Minibinder design against an ASCH domain-containing protein

The target was an ASCH domain-containing protein, possibly a single domain of it. The binding site centred on a short helix and the loop following it, with neighbouring strands and loops around the edge. The binder had 63 residues in four helices. All structures were computer models, and effects on binding were predicted from those models rather than measured.

Target sequence: MSKAVLLSIRPNWCKMIWAGMKEVEVRKTRPTLETPFKAYIYCTGHDGWVMKSPKAGVQKMDSRVIGEFTCDKIDKLVHVGMMGSIEPPKLQIVTPDLWYKPADELLQAACLTEAEAEKYLKGGDGYGWHISDLRIYDRPRKLQELTGLRNTRFGMEPVEITRPPQSWGYVREL

Starting binder: MADHIVALMRKHGYNADADELAAIIEKSALGLQTKADRKTARRVILKLAKSQGIDAKELFFNQ

The predicted pose of the binder on its target:
């Protein structure tokens, strides 16, 4: 059984992912999994979001696992400043070989302004999780259909999921 | 949600764009949405946001 990740995402951001507007999800941490890995989307809350279909009927989207994607790349975001400058540090991508490059295209793909990203990260590091091979389910799944994984000294062990993760957690791939 | 965006497109005379987005919504509800469908959805939504002088995010957050 392969390891995967479950992400908790608020409804309006889920809608932007659905529409192809948001191709990057920014988080403060990342899993230790090598890319590519499978990720499931849990749409949070109780906003009453539904999708109507002549053939599938009314489908509840909030408080459901609405789809999956492959995370094929994670960019690390750091704040970079000039020595002696009074200008605030600027958010940039750091490559594995320690070069810095602009984050503006990554943030556009995340549907975030620099101000919004800074408000979220508060000067800390970030990670841009790239979304590829997105599939939105015709019938969203209940959270309990997934099996959580907990790291122990004996490896990853299954655990029942009784509530969504605060940000993200490990799960067994379906 | 996306029904609201379709309605706004029709209100402003973007009927072909509205038809395309409405078809994509129906495919998604059937689990048939493709990568190409998402490219089309993105294109028509960005076109609407530009015509309204707003960040596209507002179409999803402000109803």

Each candidate was built on the incumbent, the best design up to that point, and compared with it. Substitutions always refer to the binder.

The first candidate was R42E+F61L. Arg42 lay against target Gly20 and Met21, and Phe61 against target Asn12 and Trp13. For binding, the pair was predicted to be very harmful. No reliable bound arrangement emerged, so the charge reversal and the lost ring could not be told apart.

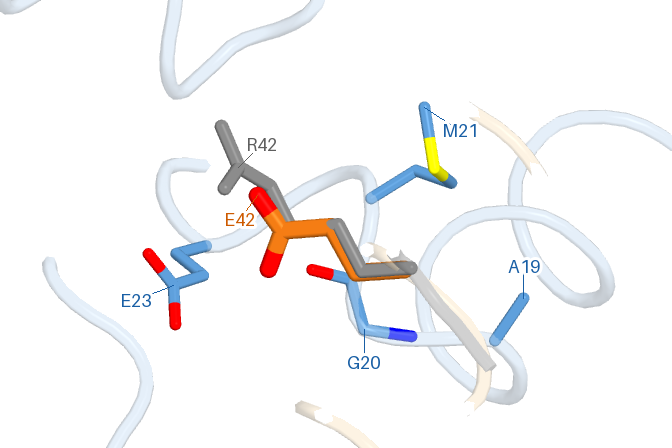
R42E overlaid on the incumbent's pose near target Gly20, Met21 and Glu23, with the old side chain gray, the new one orange and target residues blue. Throughout, dashed lines are the polar contacts of just the one model drawn; the text counts only contacts that most of the models share.

In L30P+R38K, Leu30 had only grazed the target, while Arg38 contacted target Gly20 and Leu134 and hydrogen-bonded to the Leu134 backbone. With these substitutions, the complex was expected to be much less stable. The model could not place the binder with confidence. Proline may have distorted helix 2, and lysine offers fewer hydrogen-bonding options than arginine.

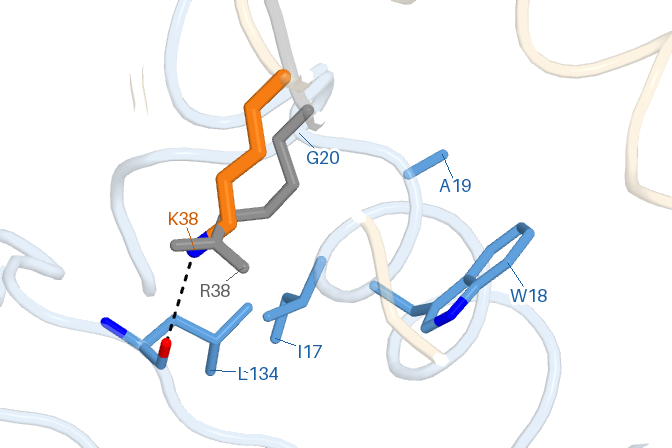
R38K beside target Trp18, Gly20 and Leu134.

A2L enlarged a helix 1 alanine that rested on target Trp18. Predicted binding was higher, and this candidate became the incumbent. Leu2 reached both Lys15 and Trp18 of the target, and binder Leu21, Ile24 and Arg38 also came into contact with Trp18. The longer nonpolar side chain probably helped complete a pocket around the tryptophan ring.

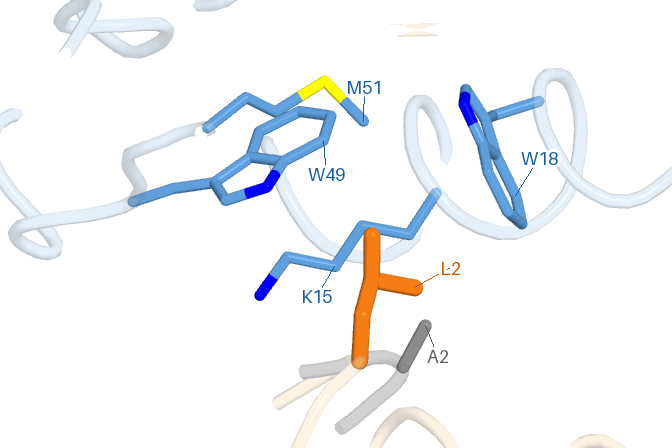
A2L beside target Lys15 and Trp18.

A29I+F61A changed Ala29, which met target Met51 and Ser53, and Phe61, the partner of target Asn12 and Trp13. The pair was judged likely to be very detrimental to binding. The binder shifted: Ile29 met target Trp18, Pro54, Ile136 and Asp138, Ala61 only brushed target Asn12, and binder Leu21 and Ile24 left Trp18. Added bulk at one end of the interface or lost bulk at the other could have been responsible.

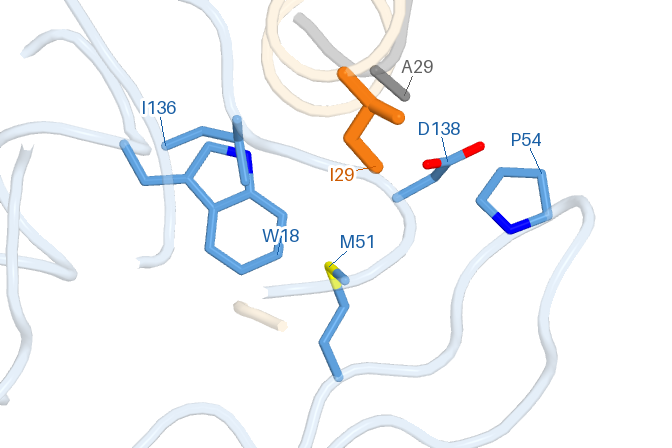
A29I near target Trp18, Pro54, Ile136 and Asp138, with the old binder overlaid on the new pose.

L2R+L46V replaced Leu2, on target Lys15 and Trp18, and Leu46, on target Met21. The predicted effect on affinity was strongly detrimental. In a shifted pose, Arg2 found no lasting partner and Val46 hardly reached Met21. A positive charge beside the target lysine may have been unwelcome, though the shorter valine could also have contributed.

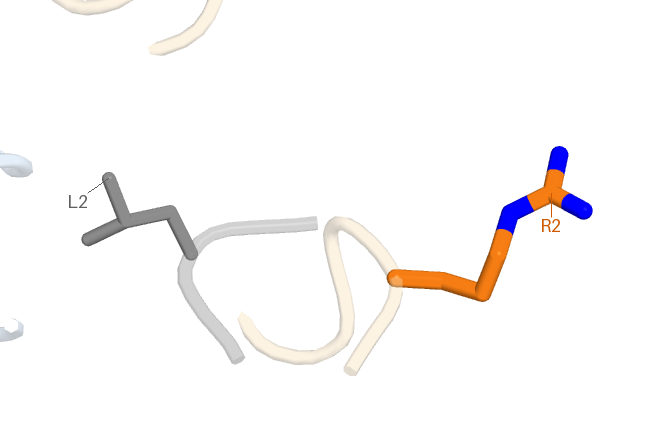
L2R with the old binder overlaid on the new pose and no target residue near enough to draw.

S28F+A56F introduced two rings. Ser28 had hydrogen-bonded to target Trp18 and touched target Met51, while Ala56 just skimmed target Met21. The modelling suggested greatly weakened binding. Phe28 touched Trp18 without the hydrogen bond, and Phe56 met target Met21 and Cys111, but binder Leu21 and Ile24 lost Trp18. The new contacts apparently did not make up for the disturbed pocket.

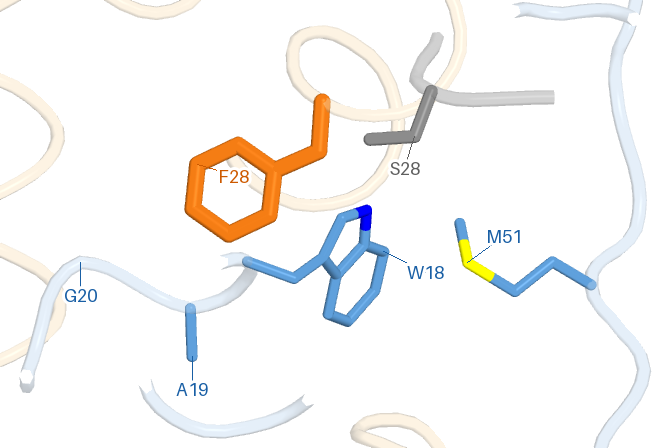
S28F beside target Trp18 and Met51.

A56I changed that same lightly engaged alanine alone. It was predicted to do binding considerable harm. Ile56 settled on target Met16, the pose shifted, and binder Leu21, Ile24 and Ile25 all came off target Trp18. As the phenylalanine result had also allowed, this position may have had little room to spare.

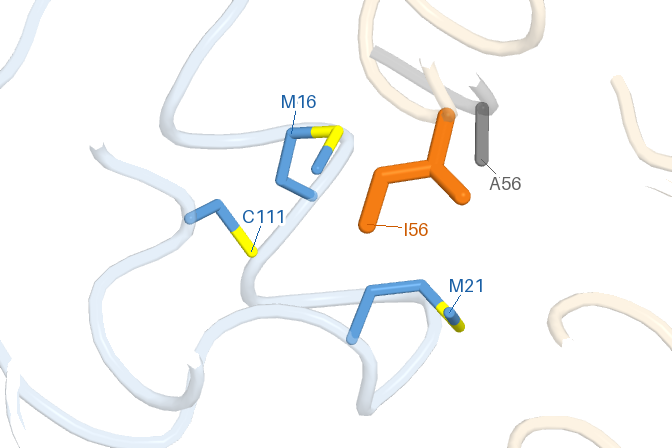
A56I beside target Met16 and Met21.

R38I+R42Q removed two helix 3 arginines. Arg38 now spanned target Trp18, Ala19, Gly20 and Leu134, and Arg42 lay on target Gly20 and Met21 with a salt bridge to target Glu23. The resulting complex was expected to be far less stable. Ile38 kept only Leu134. Gln42 hydrogen-bonded to the Gly20 backbone but could not form the salt bridge. Both reach and charge probably mattered.

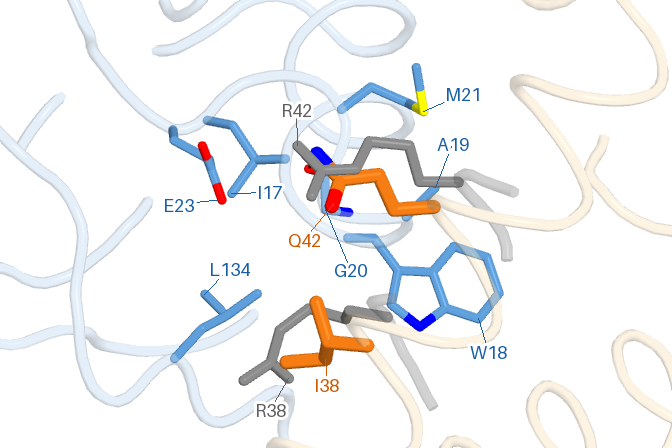
R38I and R42Q near target Gly20, Met21, Glu23 and Leu134.

F60G removed a ring that sat among target Lys15, Met16, Ala19 and Met21. Computed binding was much lower. Gly60 made only slight contact with Met16, and the binder adopted a different pose. Glycine left a largely nonpolar patch uncovered and may also have loosened helix 4.

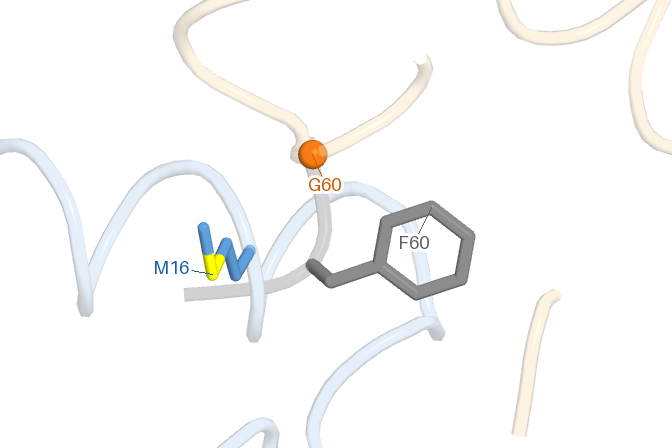
F60G near target Met16, with the old binder overlaid on the new pose.

A29E+K57I altered Ala29, beside target Met51 and Ser53, and Lys57. The lysine lay along target Trp13 and Met16, hydrogen-bonded to the target Cys111 backbone and paired with target Glu116. Relative to the incumbent, the pair was predicted to be highly detrimental. No dependable pose was found. Isoleucine could supply neither of the lysine's polar interactions, and glutamate may have been too large for position 29.

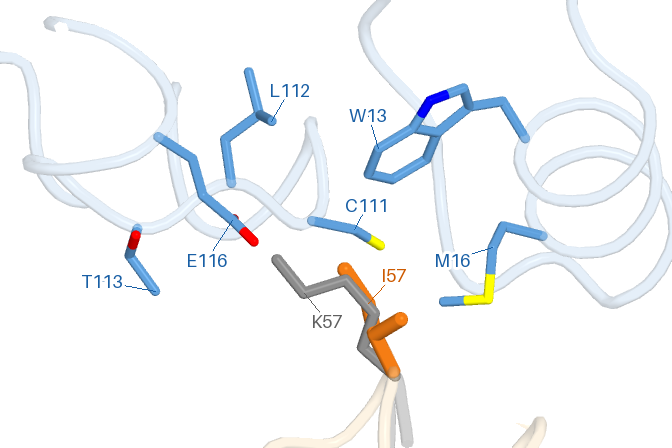
K57I near target Trp13, Met16, Cys111 and Glu116.

A29N changed only the alanine facing target Met51 and Ser53. The expected effect on affinity was a large loss. Asn29 touched target Met51 and Ile136 and hydrogen-bonded to the target Tyr137 backbone, yet binder Leu21, Ile24 and Ile25 lost target Trp18. The larger side chain seemed to gain its bond at the expense of helix 2's fit.

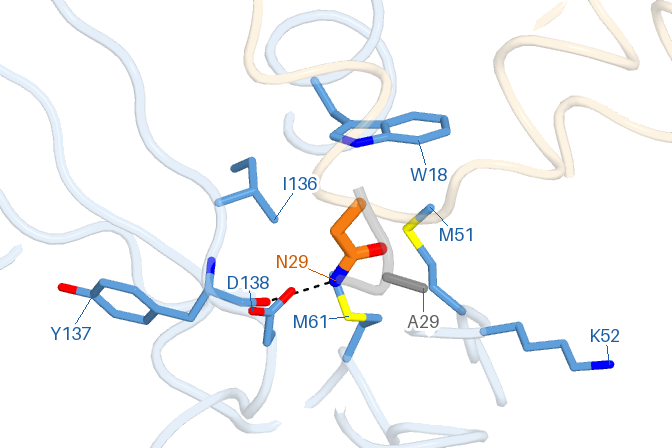
A29N near target Met51, Ile136 and Tyr137.

L21I+R38M replaced Leu21, on target Trp18, and Arg38, which stretched from there to target Leu134. The prediction was weaker binding, though by less than in the preceding losses. Ile21 scarcely reached Trp18, Met38 kept target Gly20 and Leu134, and binder Arg42 lost its salt bridge. Methionine's length may have preserved part of the arginine's role.

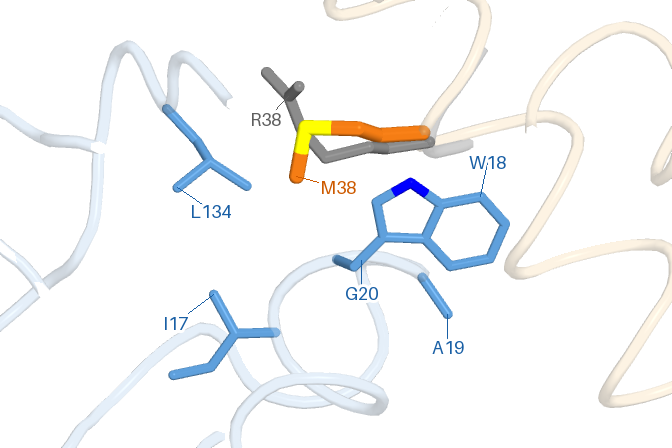
R38M beside target Trp18, Gly20 and Leu134.

F61L, this time alone, replaced the ring against target Asn12 and Trp13. It was computed to be very harmful to binding. Leu61 kept Asn12 but lost Trp13, and binder Phe60 lost its backbone hydrogen bond to Asn12. Together with the alanine variant, this suggested that reaching the tryptophan took a large, probably aromatic, side chain.

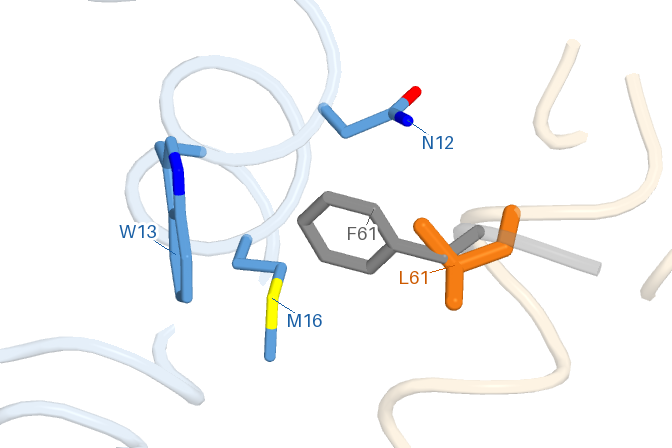
F61L beside target Asn12 and Trp13.

I25M+F60H changed Ile25, on target Trp18, and Phe60, on the patch around target Met16. With both, the complex was predicted to be much less stable. The model gave no trustworthy placement. Histidine's polar ring may have suited the methionine-rich surface poorly, but its effect was not isolated.

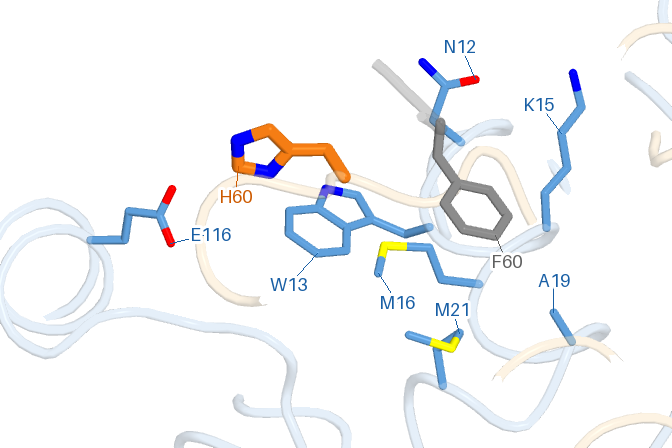
F60H overlaid on the incumbent's pose near target Lys15, Met16, Ala19 and Met21.

F60V put a small nonpolar residue in place of the same phenylalanine. Modelled binding was far lower. Val60 retained target Lys15 and Met16 but missed target Ala19 and Met21, and the shifted binder withdrew Leu21, Ile24 and Ile25 from target Trp18. Nonpolar character alone appeared insufficient here.

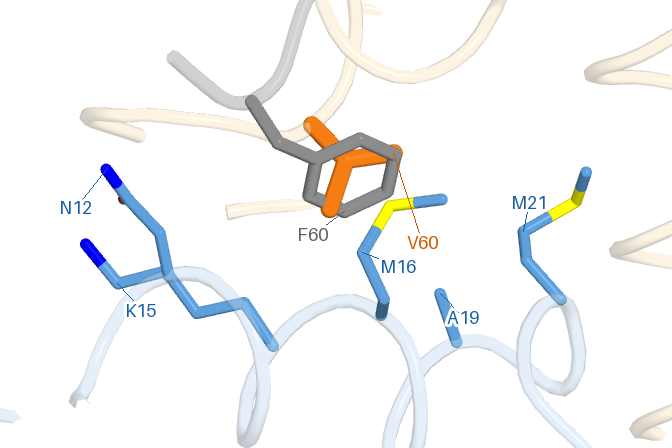
F60V near target Lys15, Met16, Ala19 and Met21.

M1Q+L8K replaced Met1, which touched target Lys15, and Leu8, which had no consistent target contact. The pair was judged likely to benefit binding and became the incumbent, retaining A2L. Gln1 only brushed target Lys15 and the Gly48 to Val50 stretch, Lys8 stayed clear of the target, and binder Ala29 lost target Ser53. These contacts did not explain the gain, and neither substitution was tried alone.

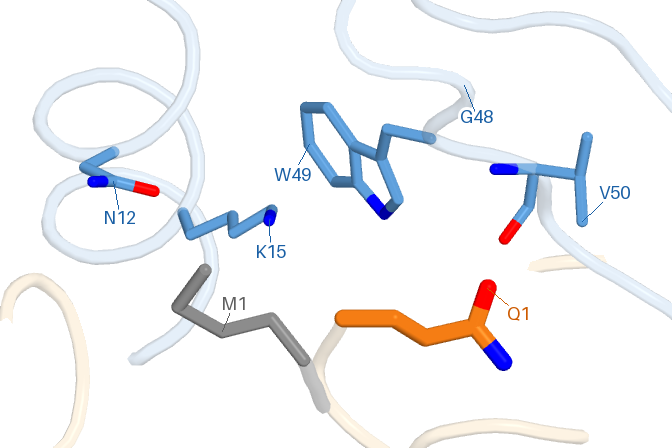
M1Q near target Lys15, Gly48, Trp49 and Val50.

A29V slightly enlarged the alanine, now resting on target Met51. The computed effect on affinity was strongly detrimental. Val29 only grazed target Ser53, Pro54 and Asp138, and binder Leu21 and Ile24 again lost target Trp18. Every replacement tried here was larger than alanine and fared badly, which pointed to a size limit.

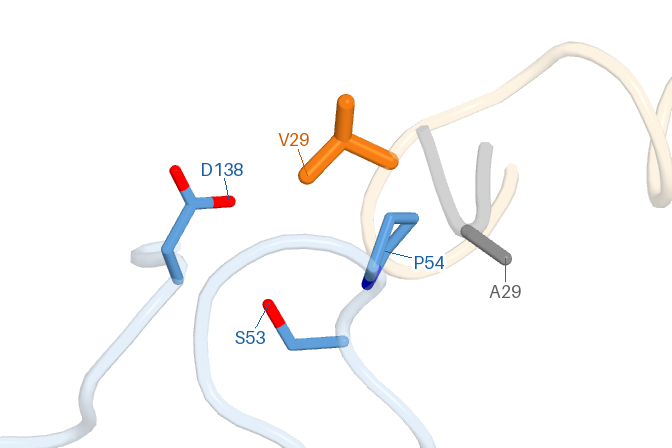
A29V near target Ser53, Pro54 and Asp138, with the old binder overlaid on the new pose.

I25R+F60W again changed Ile25, on target Trp18, and Phe60, on the target Met16 patch. The models indicated much weaker binding. Trp60 kept all the phenylalanine's partners, but Arg25 hardly touched Trp18, and binder Leu21 and Ile24 lost it. This cast suspicion on the arginine without clearing the bulkier ring.

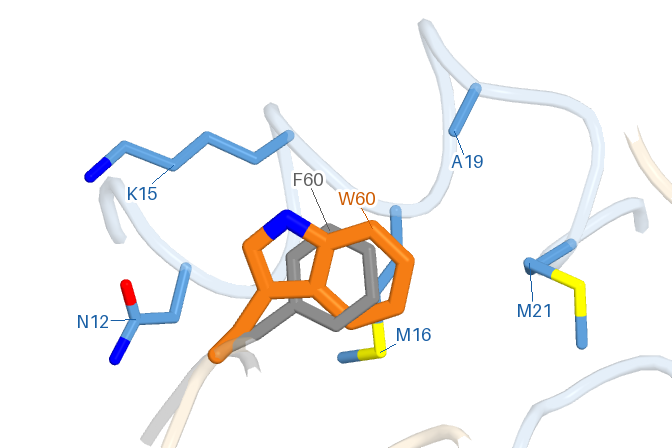
F60W among target Asn12, Lys15, Met16, Ala19 and Met21.

L30F+L46E replaced Leu30, now against target Lys55, and Leu46, against target Met21. For binding, the pair was predicted to be very harmful. Phe30 met target Met51, Ser53, Gln59 and Asp138, while Glu46 stayed on Met21. A charge against methionine may have been costly, but the contacts did not settle the cause.

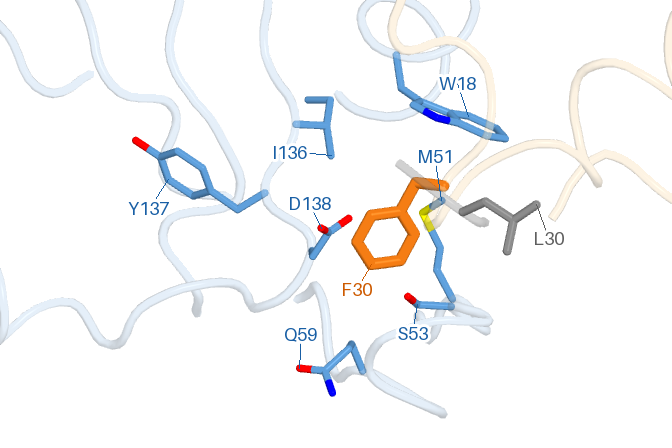
L30F near target Met51, Ser53, Gln59 and Asp138, with the old binder overlaid on the new pose.

The best design overall carried M1Q+A2L+L8K. It was predicted to bind far better than the starting binder, with a confidently modelled interface.

Final binder: QLDHIVAKMRKHGYNADADELAAIIEKSALGLQTKADRKTARRVILKLAKSQGIDAKELFFNQ

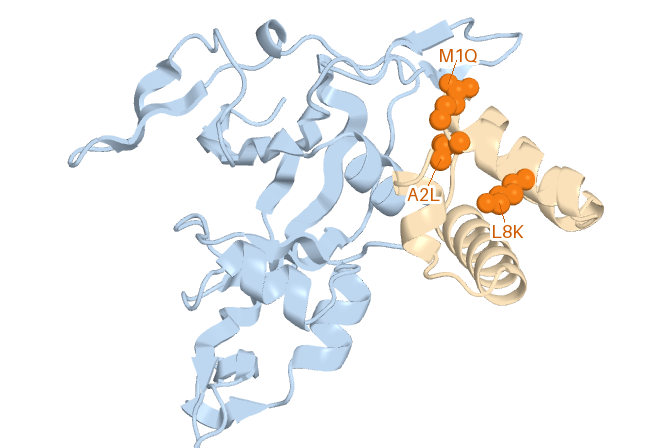
The final complex, with the target pale blue, the binder pale orange and the side chains that differ from the start as orange spheres.

The predictions favored a binder that enclosed target Trp18 with the aliphatic side chains of Leu2, Leu21, Ile24 and Ile25, backed by hydrogen bonds from Ser28 and Gln33. They favored phenylalanine at binder position 60, over target Met16, Ala19 and Met21, and at 61, against target Trp13. Binder Leu46 added nonpolar cover on Met21. On evidence from paired substitutions only, they also preferred the long, positive side chains of binder Arg38 and Arg42 along the target Gly20 loop and Lys57 at target Glu116, along with polar residues at binder positions 1 and 8.

The predictions argued against enlarging binder Ala29 or Ala56, shrinking either phenylalanine and, less certainly, charging the nonpolar contact positions. New contacts elsewhere did not compensate in any candidate where binder Leu21 and Ile24 came away from target Trp18.